Reading an antibody interface on a nucleotidyl transferase domain, one mutation at a time

Our target is the polymerase nucleotidyl transferase domain-containing protein from Candidatus Magnetominusculus xianensis, and the binder is an antibody Fv. Every structure here, and every change in binding, is computed; nothing has been measured. H: and L: mark the binder's heavy and light chains, residues without a prefix belong to the target, and numbering simply runs along each chain.

Target sequence: MATRSNTTSKELLLKIKELQPELKKRFSVRSIGLFGSTATGLSNEQSDVDILVELDEPTFDHYMELKFRLEEALGCDVDLVLKDTLKPRLKPIIEKEVRYG

Parent sequence at the start, heavy then light chain: VH: QVHLVQSGSELKKPGASVKVSCKASGYTFTDYLMKWVRQAPGQGLEWMGWIGTKSGKPAYAQGFTGRFVFSLDTSVDTAFLEISSLKTEDTGIYYCATRFGDIVDKPKFQYTSKYVWGRGTLVTVSS VL: QSVLTQPPSASGTPGQSVNISCSGSSSNIGYNNVYWYQQLPGTAPKLLIYRNDQRPSGVPDRFSGSKSDTSASLAISGLRSEDEADYYCATWLFSERSMLFGGGTKLTVL

Backbone model:
């Protein structure tokens, strides 16, 4: 049973796009996108929303503040991944999958 | 001006509890995380973790997941650290810390974070 | 398990330069940004260097940072008596959502 069944990847991307001016100003977000099961439409309520992000100032504060803000705005848990921390083997796989807002 | 005002020194016996407060002023408390750092003799600075000030959700660093509790009272912009079942090894100075304000200049997109620390609360645990 | 190692002390005379080293591994320093904190006697730590080599507003350019895959260095040129303090390197570990501090270096200005 999908408890988040009314939220599609398109709806999540729209919310992220609407947030981007705030995210850029407060957390230095340069780019943000969905990947993983949420981006492919296989997600359920127990799945985190996988979000790939680049920050101009990738501080611990910006990362965690951004994570909390996204969870508040999207109403679900967020697995927030900084692009620059991806293992080299995984980076091209995830980048081909990601859908940017 | 931004201030983090911490509660005063505590002298405790092993097994007791202590609650350290950190009152914030001069910025929007719920926009920024509150962080906790311990400084014990011979160990230097130790990252304890942080708490989301809007959600109240804490995150504890490894080694601080048991007897240490972060909490808030957002009605008075105050963060708390409570330590239960005190041990002599808990002796140290406990700091709260945060950042505030980024300035974005439109022709030149610039980020400027400011960082502030409380003065620290000395907790001494001895029999 | 991860450890950042600093010399316990360093010294210099006014006007000279000193370097404070911070040794780690590729898994901490190599993959993560390095920060430096200055702690004057009896005060809270102050951020001195972030993102390996960047200075916050108000930090003089005589403080500079650098890193390699396994180590980092803080350089202080034009040493002043007010630079006498403890200096900590740090790196934050994304997988653990925490910051790892070095043991600190006590700088004495003679």
């Amino acid at each position: 049973m999908a408890t988040r069944s009314n939220t599609t990847s398109k709806e999540l991307l729209l919310k992220i796009k609407e947030l981007q001016p705030e995210l850029k100003k407060r957390f230095s977000v340069r780019s943000i996108g969905l990947f993983g099961s949420t981006a492919t439409g296989l997600s359920n309520e127990q799945s985190d929303v996988d979000i790939l992000v680049e920050l101009d100032e990738p501080t611990f504060d910006h990362y965690m503040e951004l994570k909390f803000r996204l969870e508040e705005a999207l109403g679900c848990d967020v697995d927030l991944v900084l692009k620059d921390t991806l293992k080299p083997r995984l980076k091209p796989i995830i980048e081909k999958e990601v859908r940017y807002g | 001006q931004v201030h983090l005002v911490q509660s005063g020194s505590e002298l405790k016996k092993p097994g007791a509890s202590v609650k350290v407060s950190c009152k914030a002023s001069g910025y929007t408390f719920t926009d920024y995380l509150m962080k906790w750092v311990r400084q014990a003799p011979g160990q230097g600075l130790e990252w304890m973790g942080w708490i989301g000030t809007k959600s109240g959700k804490p995150a504890y660093a490894q080694g601080f997941t048991g007897r240490f509790v972060f909490s808030l009272d957002t009605s008075v912009d105050t963060a708390f650290l409570e330590i239960s079942s005190l041990k002599t090894e808990d002796t140290g100075i406990y700091y709260c810390a945060t950042r505030f304000g980024d300035i974005v200049d439109k022709p030149k997109f610039q980020y400027t974070s400011k960082y502030v620390w409380g003065r620290g609360t000395l907790v001494t645990v001895s029999s | 398990q991860s450890v950042l190692t600093q010399p316990p002390s360093a010294s210099g005379t006014p006007g000279q330069s000193v370097n404070i080293s911070c040794s780690g591994s590729s898994s901490n320093i190599g993959y993560n940004n390095v920060y430096w904190y200055q702690q004057l006697p009896g005060t809270a730590p102050k951020l001195l260097i972030y993102r390996n080599d960047q200075r916050p507003s108000g930090v003089p350019d005589r403080f500079s940072g650098s890193k390699s895959d396994t180590s980092a260095s803080l350089a202080i040129s034009g040493l002043r008596s007010e630079d006498e303090a403890d200096y900590y390197c740090a790196t934050w570990l994304f997988s653990e959502r925490s910051m790892l501090f070095g043991g600190g270096t006590k700088l004495t200005v003679l």

The first mutant carries two mutations in the third heavy-chain loop, CDR-H3: H:p.Asp102Phe and H:p.Tyr111Ile. Its predicted target affinity, set against the parent sequence, is much lower. In the parent, H:Tyr111 packs on Ser28 and Glu57, and its side chain hydrogen-bonds to the backbone of Lys24. H:Asp102 has no lasting contact of its own. For the mutant, the model gives no placement we can trust, so there are no new contacts to read. Isoleucine cannot make tyrosine's side-chain hydrogen bond, which may matter, but the two mutations are not separated here. The parent sequence stands.

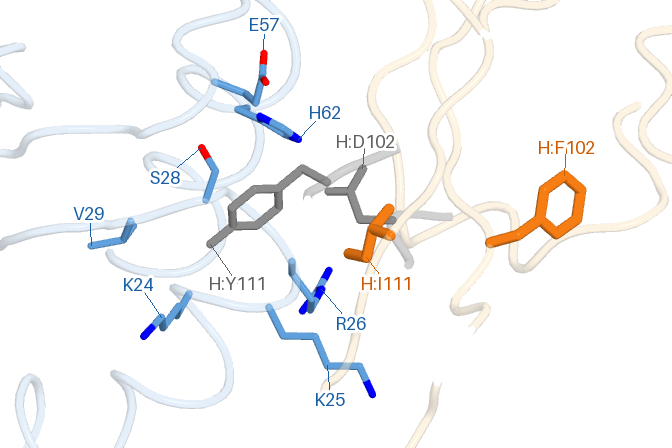
Close-up of H:p.Tyr111Ile and H:p.Asp102Phe laid onto the parent's pose, old side chains gray, new ones orange, and target residues, including Lys24, Lys25, Arg26, Ser28 and Glu57, blue. Throughout, dashed lines are the polar contacts of just the one model drawn; the discussion ignores those that don't recur across predictions.

Next comes a single mutation at the same aspartate, H:p.Asp102Ile. According to the structural model, it strongly decreases binding to the target. Again the model finds no dependable pose, and the parent's contacts do not explain the size of the drop, since H:Asp102 holds nothing steadily. One inference is electrostatic: the target is basic hereabouts, with Lys25 and Arg26, and isoleucine removes a negative charge. We keep the parent sequence.

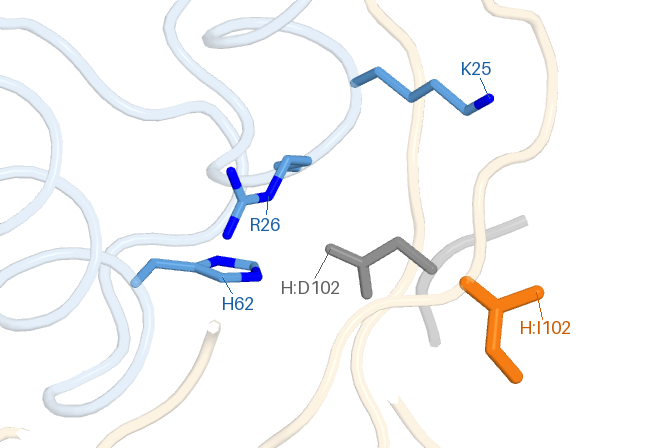
Close-up of H:p.Asp102Ile laid onto the parent's pose, with target residues Lys25, Arg26 and His62.

Now a pair in two different loops: H:p.Leu33Met in CDR-H1 and H:p.Asp102Leu in CDR-H3. The model suggests that together they leave affinity for the target far lower than before. H:Leu33 starts out packed against Met64, Glu65 and Phe68, on a helix of the target. No reliable pose emerges for the mutant. Methionine is still hydrophobic, so the loss of charge at position 102 is a reasonable suspect, but this pair cannot prove it. Neither mutation is carried forward.

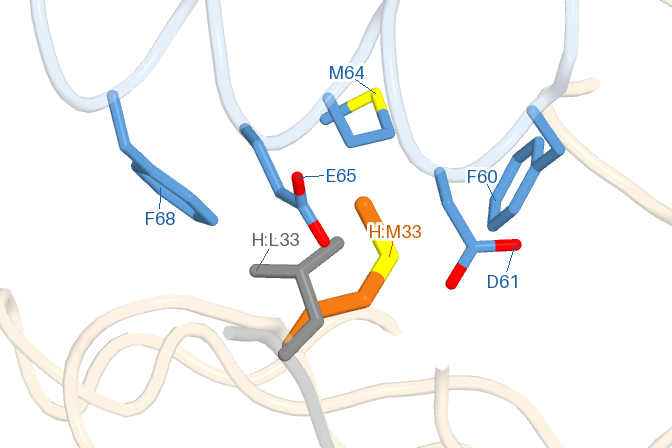
Close-up of H:p.Leu33Met laid onto the parent's pose, with target residues Phe60, Asp61, Met64, Glu65 and Phe68.

We cross to the light chain, and to CDR-L3. The L:p.Trp92Tyr mutant, modelled in complex with the target, is seemingly no different as a binder. L:Trp92 packs on Phe60 and Tyr63. The tyrosine keeps both and adds Met64, while nearby L:Tyr35 picks up packing on Phe60 and H:Phe109 on Lys25. A likely reason is that one aromatic ring stands in for another among these largely hydrophobic neighbors. With no predicted gain, the parent keeps its tryptophan.

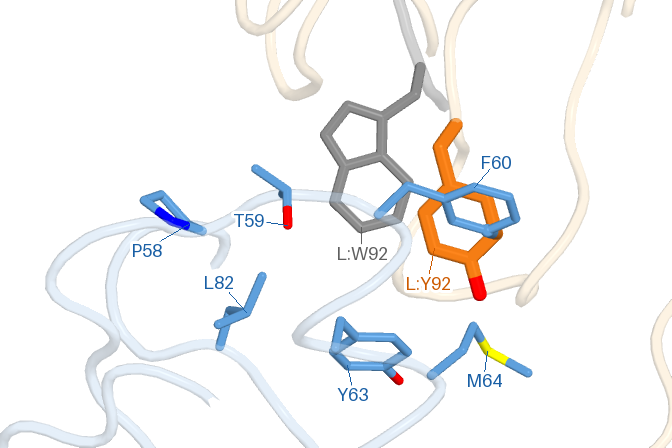
Close-up of L:p.Trp92Tyr, with target residues Pro58, Thr59, Phe60, Tyr63, Met64 and Leu82.

The binder is altered next by H:p.Tyr115Asn in CDR-H3 and L:p.Phe94Tyr in CDR-L3. Its grip on the target is thereby greatly loosened, by prediction. In the parent, H:Tyr115 only grazes Asp61, whereas L:Phe94 packs on Tyr63, Leu82 and Thr85. The mutant has no pose firm enough to interpret. The asparagine gives up an aromatic ring and the new tyrosine brings a polar hydroxyl; either could hurt, and the data do not say which. The parent sequence is unchanged.

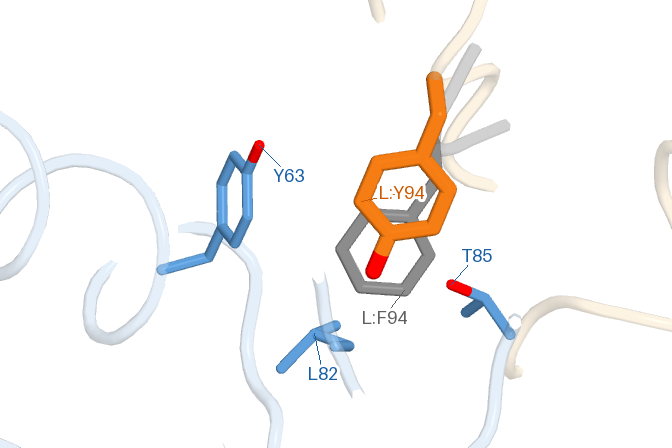
Close-up of L:p.Phe94Tyr, with target residues Tyr63, Leu82 and Thr85.

The same light-chain position returns in the next mutant, with L:p.Phe94Ile alongside L:p.Tyr31His in CDR-L1. This double mutant binds the target better, probably, going by the prediction. Residue 31 has no steady contact as tyrosine or as histidine. Isoleucine at 94 keeps Tyr63 and Leu82 but gives up Thr85. Around it, L:Trp92 gains packing on Leu82, and L:Arg97 gains Tyr63 and Met64. Perhaps the smaller side chain gives these neighbors more room, but the two mutations came together and the credit stays shared. Both are carried forward, and this mutant becomes the parent sequence.

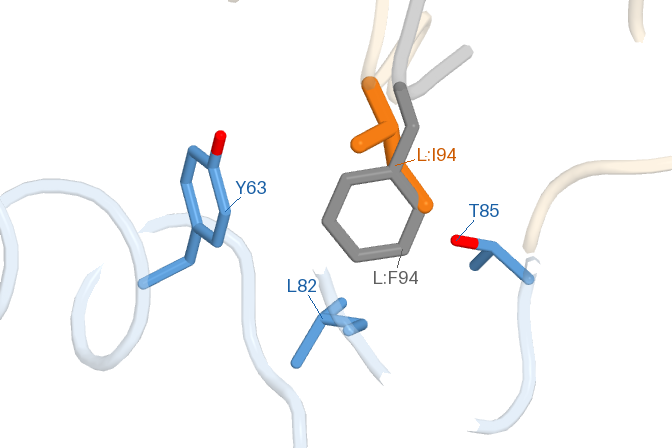
Close-up of L:p.Phe94Ile, with target residues Tyr63, Leu82 and Thr85.

Still in CDR-L3, consider L:p.Ser98Gly. Predicted target affinity versus the new parent sequence: much lower. L:Ser98 touches Phe60 only lightly, so the contacts alone do not account for so large a drop, and the mutant's pose is too uncertain to help. A plausible inference is that glycine, with no side chain, makes the loop more flexible. The serine stays.

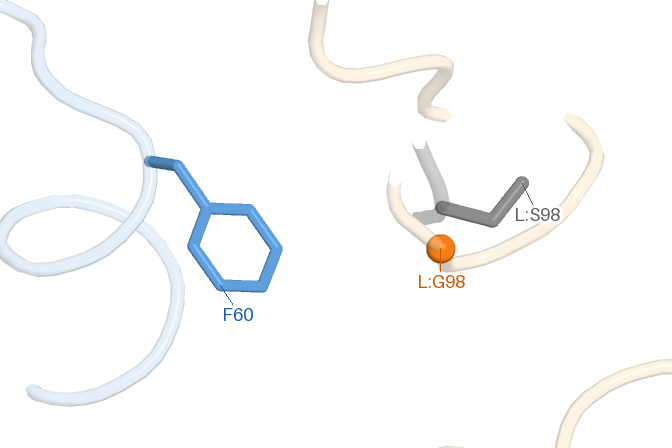
Close-up of L:p.Ser98Gly, with target residue Phe60.

Back on the heavy chain, in CDR-H1, we meet H:p.Leu33Asp. According to the structural model, this mutation sharply decreases binding to the target. The leucine packs on Met64, Glu65 and Phe68; with aspartate there, no trustworthy pose is left. The inference is simple: a charged side chain is a poor replacement for a greasy one beside Met64 and Phe68, and this charge has the same sign as Glu65. The parent sequence holds.

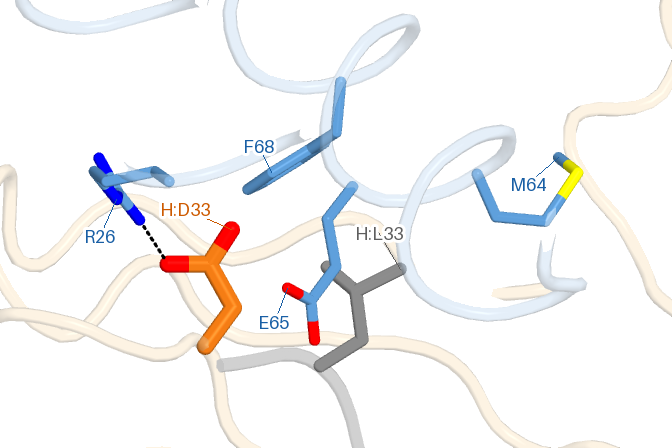
Close-up of H:p.Leu33Asp laid onto the parent's pose, with target residues Arg26, Met64, Glu65 and Phe68.

At light-chain position 94, now an isoleucine, comes L:p.Ile94Val. The model suggests that this leaves affinity for the target about where it was. Valine packs on the same two residues, Tyr63 and Leu82, and elsewhere H:Arg99 adds packing on Glu65. Both side chains are branched and hydrophobic, differing by one carbon, which probably explains why so little changes. The parent keeps isoleucine.

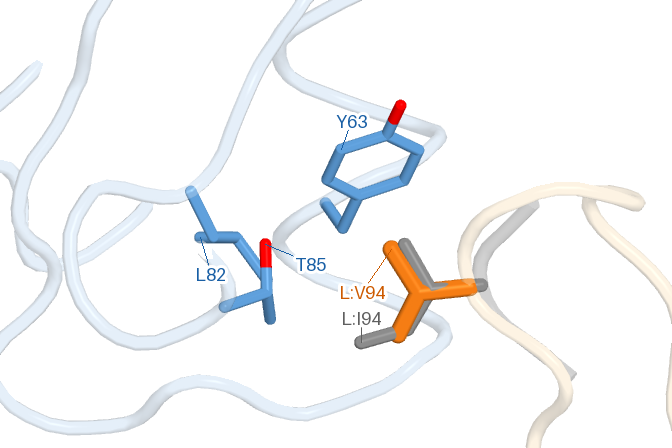
Close-up of L:p.Ile94Val, with target residues Tyr63, Leu82 and Thr85.

In CDR-H3 again, the next mutation is H:p.Ile103Ala. The mutant, modelled in complex with the target, is seemingly a stronger binder. The isoleucine packs on Lys25. The alanine does too, and now its backbone also hydrogen-bonds with the backbone of Lys25. Next door, H:Asp102 comes to pack on Arg26. H:Tyr111 trades its hydrogen bond to the Lys24 backbone for one to Asp56, adds packing on Asp56, and loses His62. My inference is that the smaller side chain lets the loop settle closer to the target's backbone. This was a single mutation, so the predicted gain belongs to it. The alanine is carried forward into a new parent sequence.

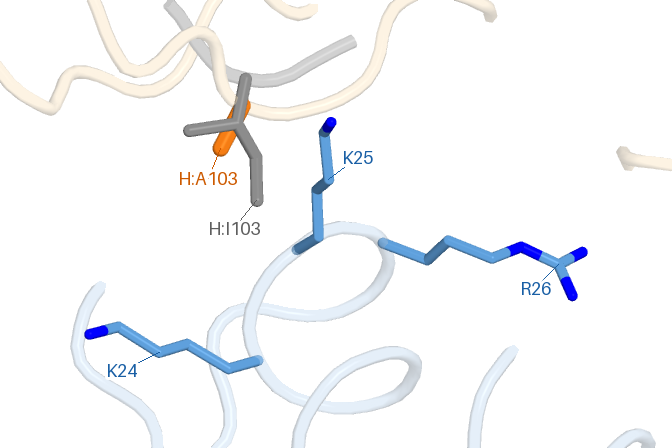
Close-up of H:p.Ile103Ala, with target residues Lys24, Lys25 and Arg26.

Two CDR-L3 mutations follow: L:p.Ile94Phe, which restores the original phenylalanine, and L:p.Ser98Thr. With these the binder's grip on the target is, by prediction, kept much as it was. In the current parent, L:Ile94 only skims Tyr63 and Leu82; phenylalanine packs on both more fully. Threonine at 98 loses the light touch on Phe60. Elsewhere, L:Asn33 drops its hydrogen bond to the backbone of Pro58, and L:Trp92 its packing on Thr59. The larger ring's extra packing may be offset by those losses. The parent sequence does not change.

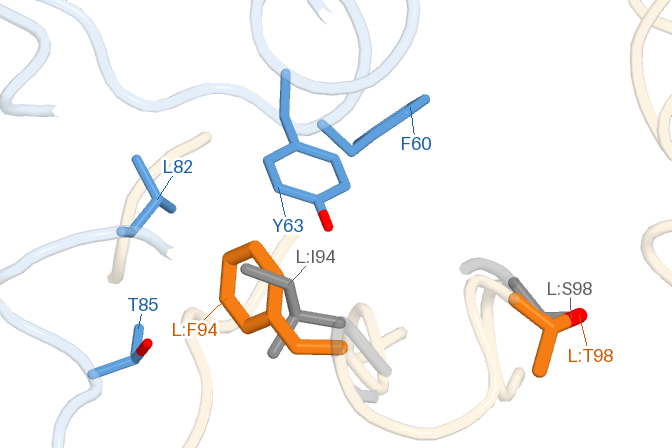
Close-up of L:p.Ile94Phe and L:p.Ser98Thr, with target residues Phe60, Tyr63, Leu82 and Thr85.

The next mutant joins H:p.Ala103Thr in CDR-H3 to L:p.Arg51Leu in CDR-L2. It binds the target worse, probably, on the model's evidence. Threonine keeps the backbone hydrogen bond with Lys25, and its side chain adds hydrogen bonds to the backbones of Lys24 and Lys25. H:Asp31 also gains packing on Arg26. On the light chain, arginine's salt bridge with Glu57 disappears, though leucine still packs on Glu57, Pro58 and Thr59. Losing that charge pairing is the likelier cause, but the mutations were not tried apart. Neither is kept.

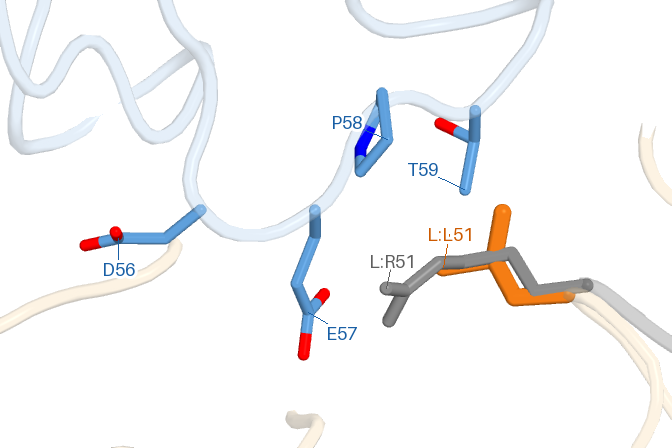
Close-up of L:p.Arg51Leu, with target residues Asp56, Glu57, Pro58 and Thr59.

Another light-chain arginine changes in L:p.Arg97Leu, in CDR-L3. Predicted target affinity versus the parent sequence: similar. L:Arg97 packs on Met64 and Lys67, but its positive charge sits close to that of Lys67. Leucine keeps both contacts and adds Tyr63. Removing two like charges from each other's company might be expected to help; here, at most, it seems to make up for whatever the arginine contributed. The parent keeps its arginine.

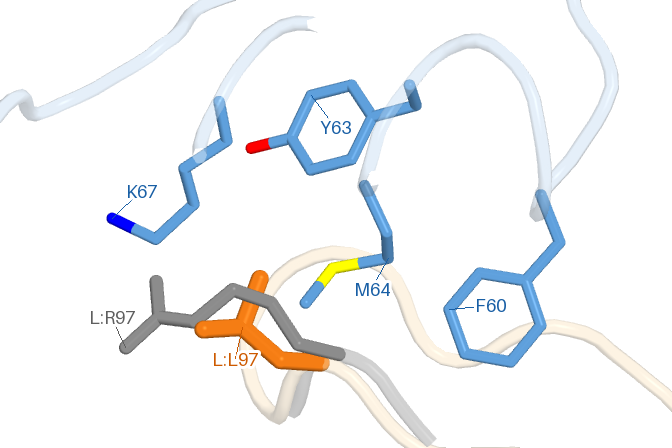
Close-up of L:p.Arg97Leu, with target residues Phe60, Tyr63, Met64 and Lys67.

We return to CDR-H3 for H:p.Asp102Leu with H:p.Tyr111Gly. According to the structural model, the pair greatly decreases binding to the target. In this parent, H:Asp102 packs on Lys25 and Arg26, while H:Tyr111 packs on Ser28, Asp56 and Glu57 and hydrogen-bonds to Asp56. The mutant's pose is not dependable. Leucine has no charge to offer the two basic residues, and glycine has no side chain to replace the tyrosine, so both changes could contribute. The parent sequence remains.

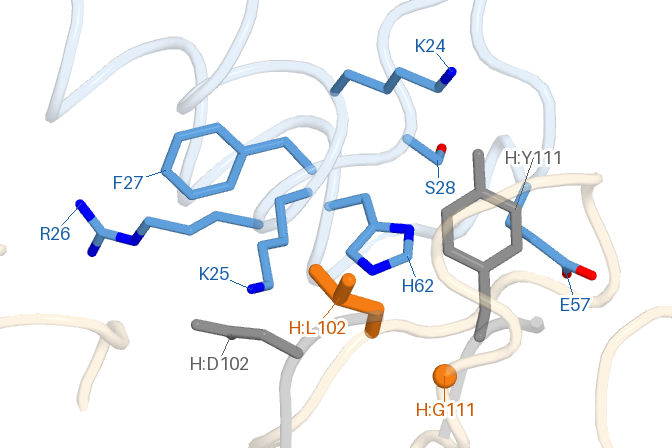
Close-up of H:p.Asp102Leu and H:p.Tyr111Gly laid onto the parent's pose, with target residues including Lys24, Lys25, Arg26, Ser28 and Glu57.

The same loop now carries H:p.Arg99Lys and H:p.Tyr111Glu. The model suggests that the two leave affinity for the target far lower than before. Lysine at 99 keeps the salt bridge with Glu65 and the packing on Asp61, but loses His62 and the side-chain hydrogen bond to the backbone of Arg26. Glutamate at 111 holds nothing steadily. The loop shifts: H:Asp102 gains a salt bridge with Lys25, and H:Ala103 a backbone hydrogen bond with Arg26 and packing on Phe27, but H:Ala103 no longer packs on Lys25, nor H:Phe109 on Lys24. A negative charge near Asp56 and Glu57 is probably unwelcome, though the lysine may share the blame. Both original residues stay.

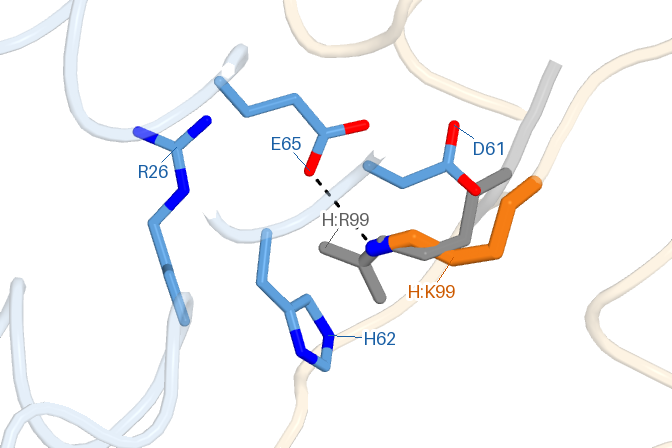
Close-up of H:p.Arg99Lys, with target residues Arg26, Asp61, His62 and Glu65.

Here is H:p.Asp102Phe, this time alone and in the current parent. The mutant, modelled in complex with the target, is seemingly a much weaker binder. The aspartate had been packing on Lys25 and Arg26; the phenylalanine gets no believable placement. The inference from the isoleucine mutant still fits: an uncharged, hydrophobic side chain gives up a favorable negative charge beside two positive ones. The aspartate is retained.

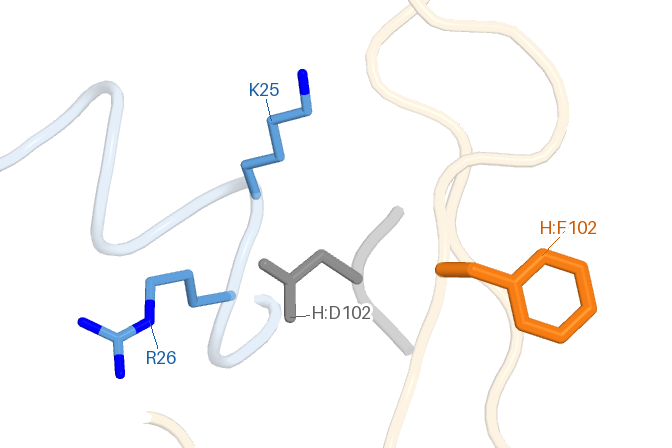
Close-up of H:p.Asp102Phe laid onto the parent's pose, with target residues Lys25 and Arg26.

In CDR-L3, the binder is altered by L:p.Met99Ile. Its grip on the target is thereby much loosened, the prediction says. Methionine packs on Phe60, and isoleucine only brushes it. Changes reach the heavy chain too. H:Tyr32 gains Glu65, H:Leu33 swaps Glu65 for Phe60, and H:Asp102 trades packing on Arg26 for a salt bridge with Lys25, while H:Lys57 loses its salt bridge with Glu71. Both side chains are hydrophobic, so shape probably matters: isoleucine is shorter and branched, and seems to reach Phe60 less well. The parent sequence keeps methionine.

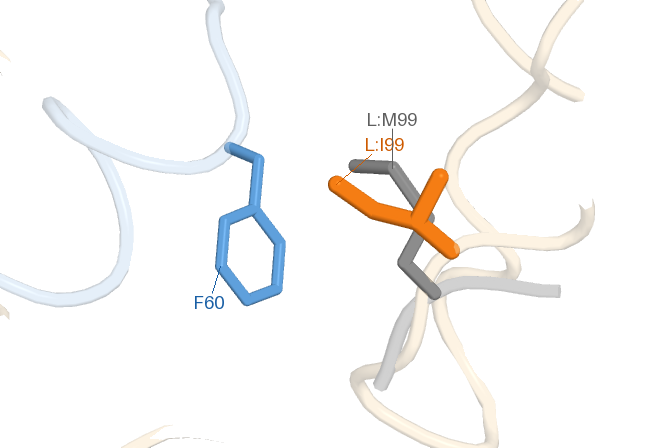
Close-up of L:p.Met99Ile, with target residue Phe60.

The next mutation is H:p.Leu33Lys, in CDR-H1. This mutant binds the target much worse, probably, as far as the model can tell. Leucine's packing on Met64, Glu65 and Phe68 has no readable successor, because the pose is again unreliable. Lysine could in principle attract Glu65, yet the prediction is poor, as it was for aspartate. That suggests the trouble is placing a charge of either sign in a largely hydrophobic spot. The leucine stays, and so does the parent sequence.

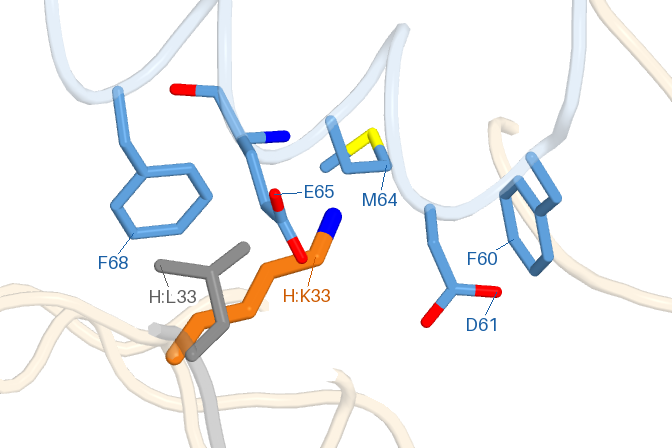
Close-up of H:p.Leu33Lys laid onto the parent's pose, with target residues Phe60, Asp61, Met64, Glu65 and Phe68.

That completes the series. The best design overall is the parent sequence as it now stands, with L:p.Tyr31His, L:p.Phe94Ile and H:p.Ile103Ala. It is predicted to bind far better than the starting design, though the modelled interface earns only moderate confidence.

Best design, heavy then light chain: VH: QVHLVQSGSELKKPGASVKVSCKASGYTFTDYLMKWVRQAPGQGLEWMGWIGTKSGKPAYAQGFTGRFVFSLDTSVDTAFLEISSLKTEDTGIYYCATRFGDAVDKPKFQYTSKYVWGRGTLVTVSS VL: QSVLTQPPSASGTPGQSVNISCSGSSSNIGHNNVYWYQQLPGTAPKLLIYRNDQRPSGVPDRFSGSKSDTSASLAISGLRSEDEADYYCATWLISERSMLFGGGTKLTVL

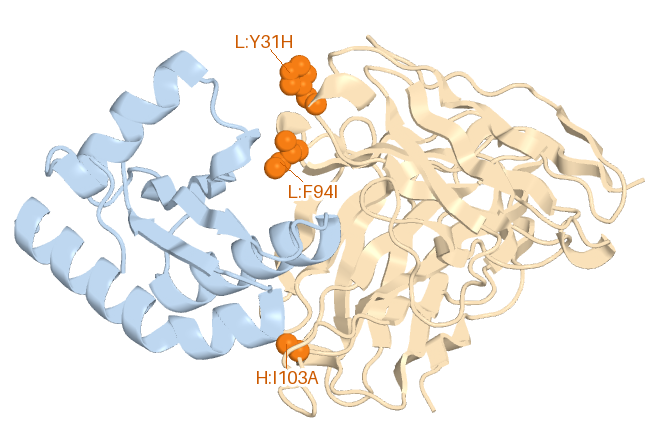
The whole final complex, target in pale blue and binder in pale orange, with the side chains that differ from the start shown as orange spheres.

So what does this target want from a binder? Around Lys25 and Arg26, the predictions favor an acidic residue at H:102. Phenylalanine and isoleucine each fared far worse there alone, and leucine did so in company. Beside it, at H:103, they favor a small residue: alanine improved on isoleucine, while threonine is unresolved, having been tried only together with the loss of L:Arg51.

On the helix bearing Met64 and Phe68, the predictions favor a hydrophobic residue at H:33 and warn against either charge. Methionine there was never tested alone. Around Phe60, they favor an aromatic residue at L:92, where tryptophan and tyrosine look equivalent, and methionine rather than isoleucine at L:99. Glycine is best avoided at L:98; threonine seemed tolerable, though only alongside a second change.

Near Tyr63 and Leu82, L:94 accepts isoleucine or valine, and apparently phenylalanine. Tyrosine remains in doubt because it arrived with another mutation. L:97 tolerates arginine or leucine.

The target's acidic residues invite basic partners. In the final model, L:Arg51 pairs with Glu57, H:Arg99 with Glu65, H:Lys35 with Asp61, H:Lys54 with Glu72, and H:Lys57 with Glu71 and Asp77. None of these was tested cleanly on its own, and the three lysines were never changed, so keeping them is a cautious reading of the model. H:Tyr111, near Ser28, Asp56 and Glu57, also looks worth keeping: isoleucine, glycine and glutamate all coincided with large predicted losses, but always beside another mutation.

In short, the predictions favor negative charge toward Lys25 and Arg26, positive charge toward the acidic residues, and well-fitted hydrophobic or aromatic side chains between them.